Researcher: The target is a DUF3892 domain-containing protein from Hydrogenophaga: MREFEVNCVTRLSRSGGHEQLTPVGHIANHWRLTRESVIRQVESGAEAYYTLDKASGERCYIRVVRETGHPPYLRTQRAGGWTDHLLALPECGRTCELVG

The starting nanobody, numbered sequentially along its chain, is: EVQLQASGGGLVQPGGSLRLSCAASGIISNLHLMSWYRQAPGKQREVVATITRDGSTYYQDSVEGRFTISRDMAKNTVYLQMNSLKPEDTAVYFCNALKWREGLQIYWGQGTQVTVSS

Modelled complex:
Amino acid sequence: MREFEVNCVTRLSRSGGHEQLTPVGHIANHWRLTRESVIRQVESGAEAYYTLDKASGERCYIRVVRETGHPPYLRTQRAGGWTDHLLALPECGRTCELVG
Amino acid sequence: EVQLQASGGGLVQPGGSLRLSCAASGIISNLHLMSWYRQAPGKQREVVATITRDGSTYYQDSVEGRFTISRDMAKNTVYLQMNSLKPEDTAVYFCNALKWREGLQIYWGQGTQVTVSS
């Protein structure tokens, strides 16, 4: 299974939480993916995506969260629990091409 | 599968120029991104320049104004024109391509050595 680092996000609203994060991407490699593309690849098992914890170098994998009455959204997970690393990432900006 | 062949490296004096070529085995208009990366001894591989499907270009700050990425669609080839070369540009240069097809498809070429010294 191929694994890709995510180090930037786009927020639909600057005050929004996880449900406002789409697309996500990689600044230095200049790509972005919609939330829907990430969900499809994660849930099919075709690809994994992760954020890096700067202090430890550990990978925090992106998971799909499904809650009744809400659209699915992305959140990171490390051993033993959820993390909010995606909310801390910078904006991808215009240099990131929307590829999927 | 796309195969990439990089060439054009060599030894050059500071202030000199080189042009790298990356020939692709497929039609490059079907690729979302093509990039040049470099890796200096003891350092991590880093992106130097990128050209998108629509022709937009992006550069690492340290090379902007000196390096130019371009492409020839008829030859399925991407170029990196490197001007005003500095010893800090010494590295193995790799070309890379990215295509989205039910996931990220990433292809790497063989490296070509660029050495800048007197």

Modeller: All structures here are computed, so every effect on binding is a prediction rather than a measurement.

Researcher: Take L33F/E102T/I106T. The binder's L33 in CDR1 rests on target H30. In CDR3, E102 makes a backbone hydrogen bond to target Q41, and I106 contacts target F4. Is this predicted to be favourable?

Modeller: No, unfavourable. The model cannot place this candidate confidently. Phenylalanine adds bulk and T106 offers less hydrophobic surface, but no single mutation can be blamed.

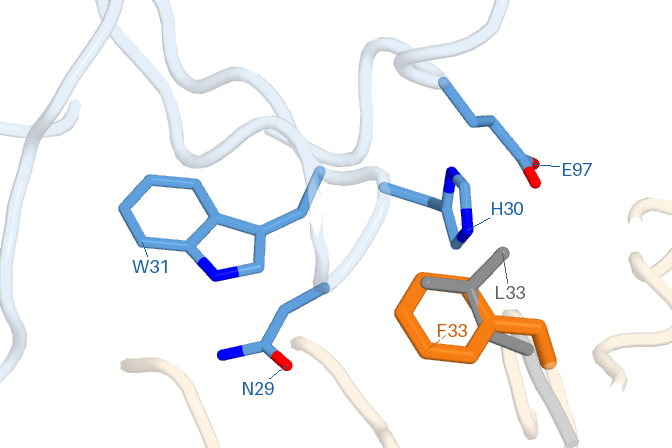
L33F near target H30 and W31, with the old side chain gray, the new one orange and target residues blue. The close-ups each come from a single predicted structure, whose polar contacts are dashed; the discussion ignores those that don't recur across predictions.

Researcher: Does L33F/T50Q/W100H leave predicted binding unchanged? Binder L33 and T50 (CDR2) both touch target H30, while W100 (CDR3) covers target L33, S37, Q41, V99 and G100.

Modeller: No, it goes down, with no reliable pose. Crowding at H30 or a smaller, more polar ring at 100 could each contribute.

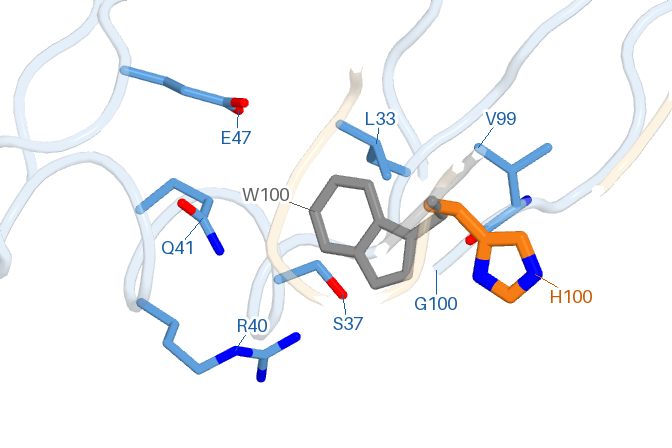
W100H beside target L33, Q41 and V99.

Researcher: Binder L104 in CDR3 nestles against target F4, W31 and L33, and its backbone hydrogen-bonds to target R2 and E47. Would one anticipate weaker binding from L104H?

Modeller: Yes, weaker binding is anticipated, and the placement is uncertain. A rigid, polar imidazole probably suits this hydrophobic strand surface poorly.

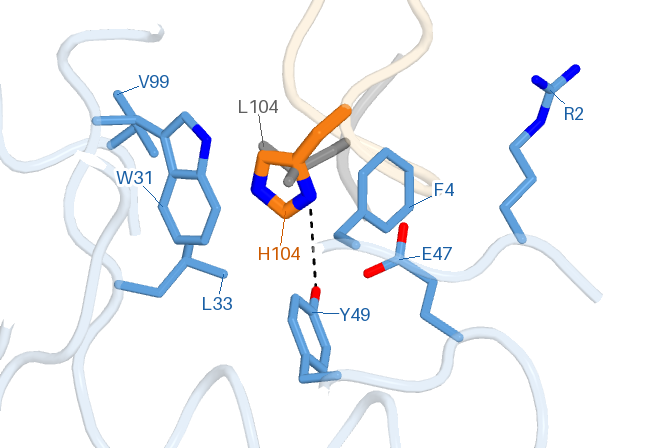
L104H near target F4, W31 and L33.

Researcher: Is Y58N/L98W/L104V modelled as a better binder than the current lead? Besides L104, it replaces Y58 in CDR2, which lies on target H30 and T95, and L98 in CDR3, which lies on target W31 and V99.

Modeller: No, a poorer one, without a dependable pose. Shrinking 58 and 104 while enlarging 98 may spoil the fit, though the effects can't be separated.

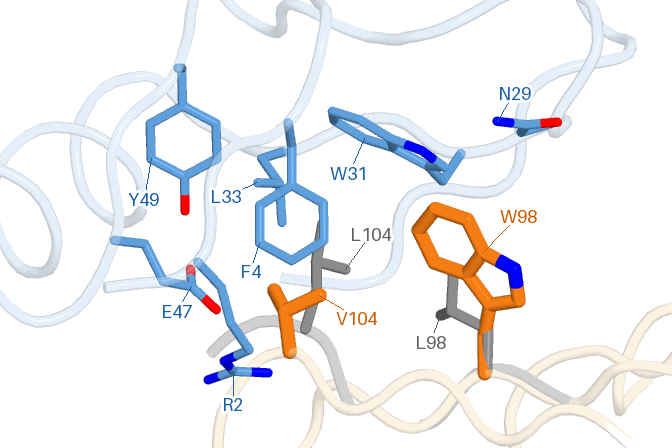
L104V and L98W laid onto the earlier pose, near target F4, W31 and L33.

Researcher: Is L98R, at that same contact with target W31 and V99, a favourable mutation in the predictions?

Modeller: No, unfavourable, and no clear binding mode emerges. Arginine likely brings a charge where leucine matches nonpolar neighbours.

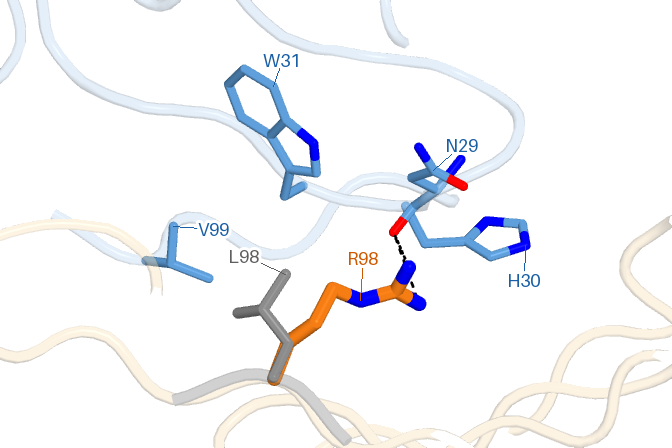
L98R beside target W31 and V99.

Researcher: Binder S56 in CDR2 has no consistent contact with the target. Does S56N leave computed binding unchanged?

Modeller: No, it goes up, and this becomes the current lead. N56 makes no consistent contact either, so the contacts don't explain the gain.

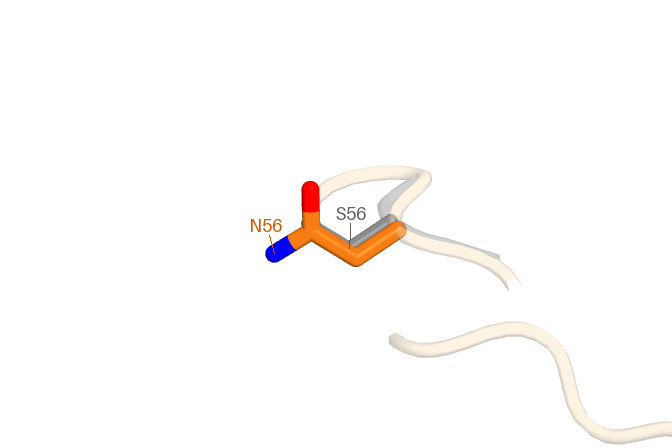
S56N, with no target residue close enough to draw.

Researcher: Would one expect L104G, at the leucine facing target F4, W31 and L33, to bind less well than the current lead?

Modeller: Yes, much weaker binding is expected, with no credible pose. Glycine keeps the backbone groups that bond to target R2 and E47, so lost side-chain packing or a floppier loop is the likely cost.

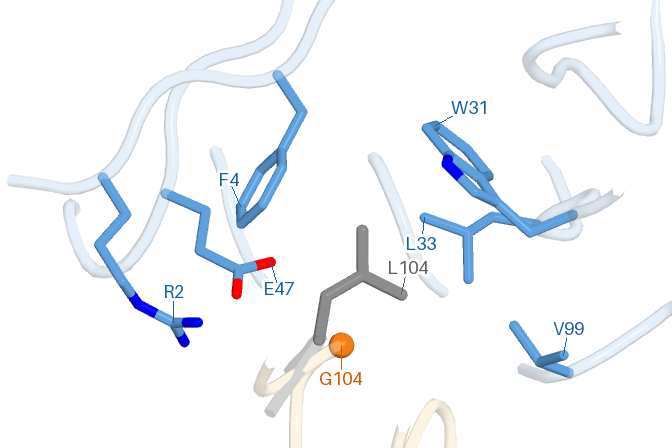
L104G laid onto the earlier pose, near target F4, W31 and L33.

Researcher: In this lead, Y58 hydrogen-bonds to the backbone of target R94 as well as touching H30 and T95. E102 bonds to target Q41, and I106 meets target F4. Is Y58N/E102S/I106L a better predicted binder?

Modeller: No, it's far poorer, and its position is unresolved. Asparagine lacks tyrosine's ring and reach, but the other mutations may matter too.

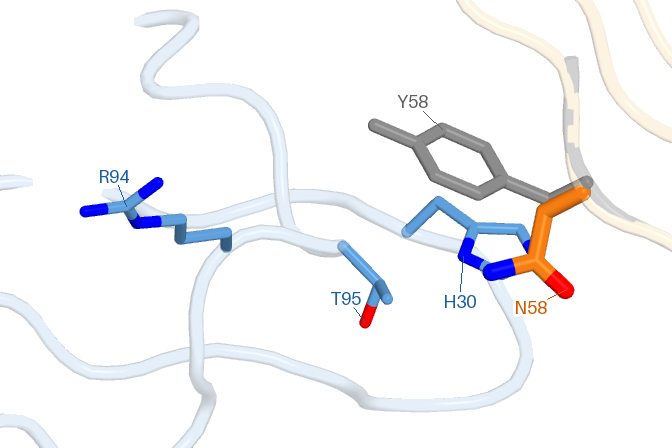
Y58N laid onto the earlier pose, beside target H30, R94 and T95.

Researcher: Binder W100 spans target L33, helix residues S37 and Q41, and terminal V99 and G100. Do the predictions favour W100Y?

Modeller: No, it's unfavourable, and the model is unsure where it sits. In this lead, the smaller ring may cover that surface less well.

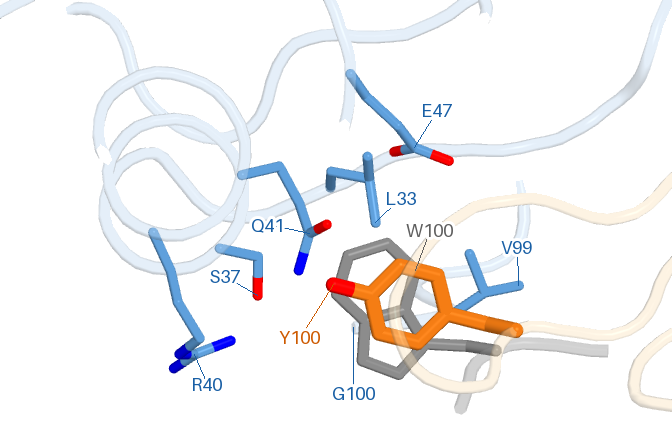
W100Y near target L33, S37, Q41 and V99.

Researcher: Does W100E, facing those same target residues, leave modelled binding unchanged?

Modeller: No, it drops sharply, with no trustworthy pose. Glutamate removes the ring and presumably puts a charge against target L33 and V99.

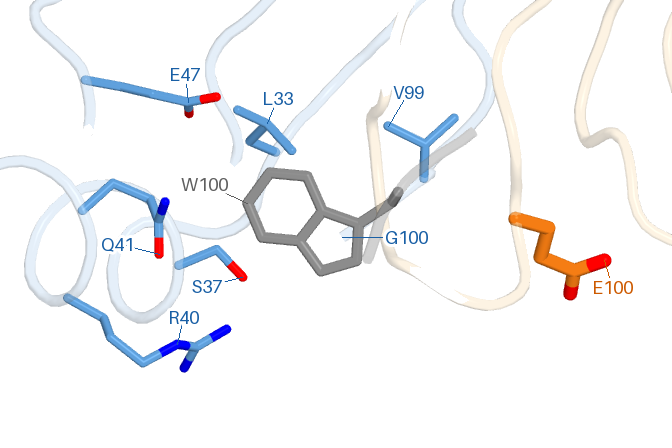
W100E laid onto the earlier pose, near target L33, Q41 and V99.

Researcher: Binder G103 in CDR3 only grazes target R2, Q41 and E47. Would one anticipate weaker binding from G103K?

Modeller: Yes, far weaker, and no convincing complex is predicted. Although lysine could pair with E47, the loop may need glycine's small size or backbone freedom.

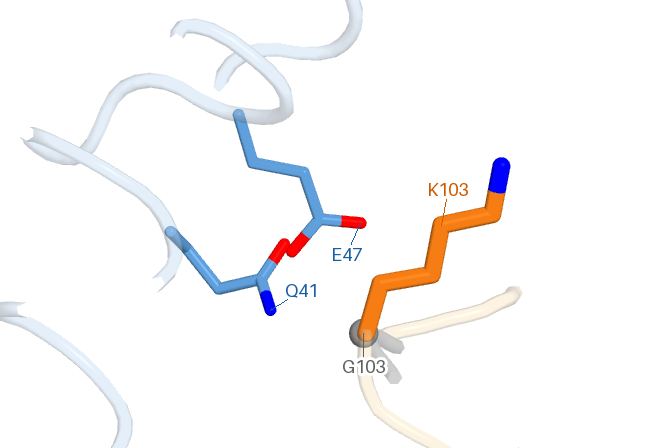
G103K beside target Q41 and E47.

Researcher: Is Y58R predicted to beat the current lead? It replaces the tyrosine on target H30, T95 and the R94 backbone.

Modeller: No, it's a poorer binder with an uncertain placement. Target E97 is nearby, but a possible salt bridge apparently doesn't make up for the ring.

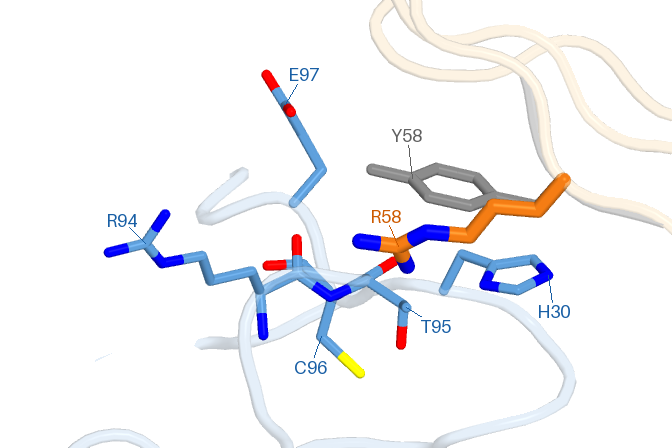
Y58R laid onto the earlier pose, near target H30, T95 and E97.

Researcher: Is L104M, again at the contact with target F4, W31 and L33, computed to be favourable?

Modeller: Yes, favourable, and it joins S56N in the current lead. M104 keeps that packing and the backbone bonds to target R2 and E47, though binder I106 loses contact with target F4. A flexible hydrophobic chain may fit better, while avoiding histidine's polarity and the gap glycine would leave.

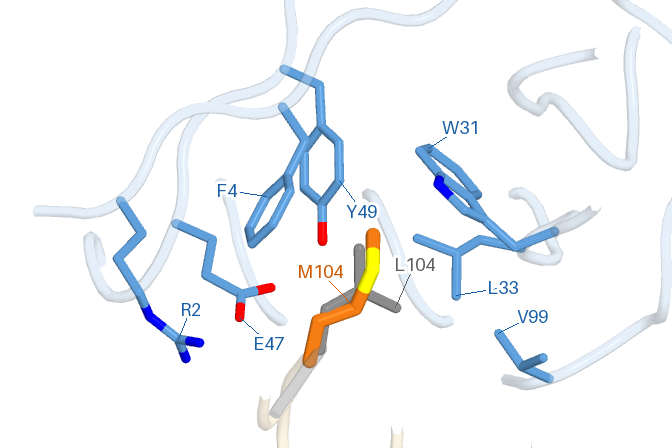
L104M near target F4, W31 and L33.

Researcher: Binder T52 in CDR2 touches target E97, E102 bonds through its backbone to target Q41, and Q105 in CDR3 brushes target R2. Does T52Y/E102P/Q105I leave predicted binding unchanged?

Modeller: No, it falls steeply, with no settled pose. Tyrosine might crowd E97, and proline restricts the backbone and removes its NH, but neither is tested alone.

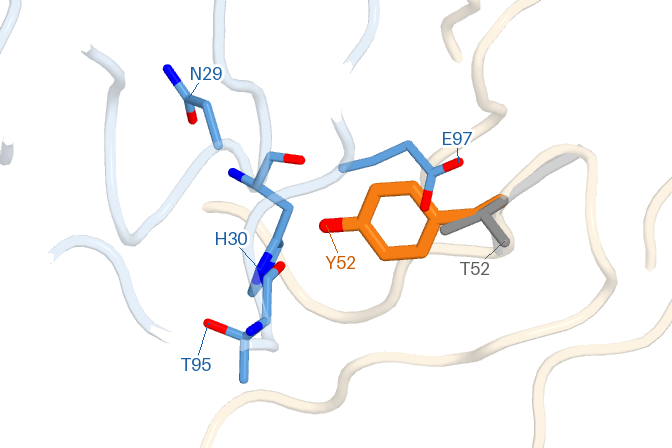
T52Y laid onto the earlier pose, near target H30 and E97.

Researcher: Would one expect W100N, replacing the tryptophan over target L33 and V99, to bind less well than the current lead?

Modeller: Yes, much weaker binding is expected, and the pose is unreliable. The similar result with glutamate suggests that a small polar side chain can't stand in for a ring here.

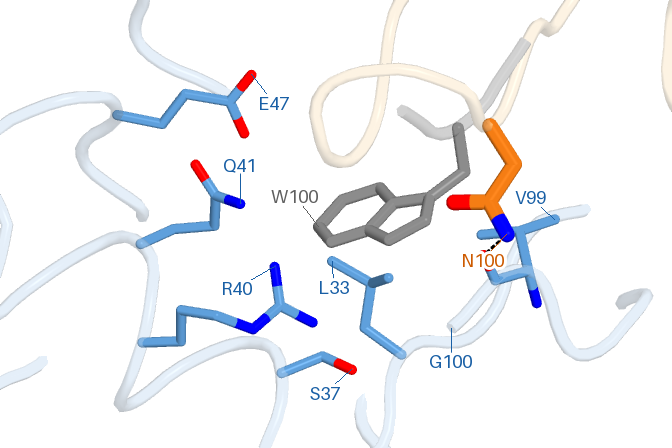
W100N beside target L33, Q41 and V99.

Researcher: Is T52S/W100Y/Q105N a better binder in the predictions? T52 rests on target E97, W100 stretches from the target's helix to its terminus, and Q105 skims target R2.

Modeller: Yes, far better, so it becomes the current lead. S52 still touches E97, and N105 still skims R2. Y100 keeps target L33, V99 and G100 but leaves S37 and Q41. Binder N56 and Y58 now hydrogen-bond to target E97, and Y58 also packs against it, giving up the R94 bond.

The smaller serine may let CDR2 close around E97, but no mutation can take sole credit. W100Y alone hurts an earlier lead, so its effect may depend on its companions, or they may outweigh it.

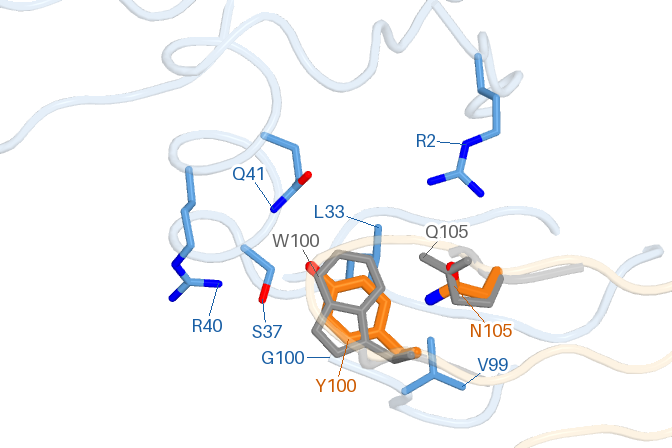
W100Y and Q105N near target R2, L33 and V99.

Researcher: Which design is best overall?

Modeller: The one carrying T52S/S56N/W100Y/L104M/Q105N, with a confidently modelled interface and far better predicted binding than the start: EVQLQASGGGLVQPGGSLRLSCAASGIISNLHLMSWYRQAPGKQREVVATISRDGNTYYQDSVEGRFTISRDMAKNTVYLQMNSLKPEDTAVYFCNALKYREGMNIYWGQGTQVTVSS

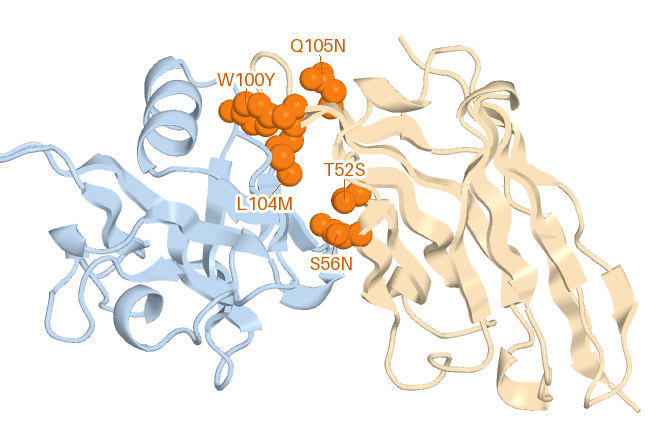
The final complex, with the target pale blue, the binder pale orange and side chains that differ from the start as orange spheres.

Researcher: What does this target want from a binder?

Modeller: The predictions favour hydrophobic CDR3 side chains over target F4, W31, L33 and V99: leucine at 98, an aromatic at 100 and methionine at 104, whose backbone bonds to target R2 and E47. Tyrosine at 100 succeeds only in the final combination.

In CDR2, they favour a small residue at 52, with N56 and Y58 hydrogen-bonding to target E97 and the Y58 ring on target H30. Binder H32 and L33 add packing on target V99, while framework Y37 bonds to target N29 and V47 touches target A28.

They argue against charge at 98, small polar residues at 100, histidine or glycine at 104, lysine at 103, and replacing the ring at 58.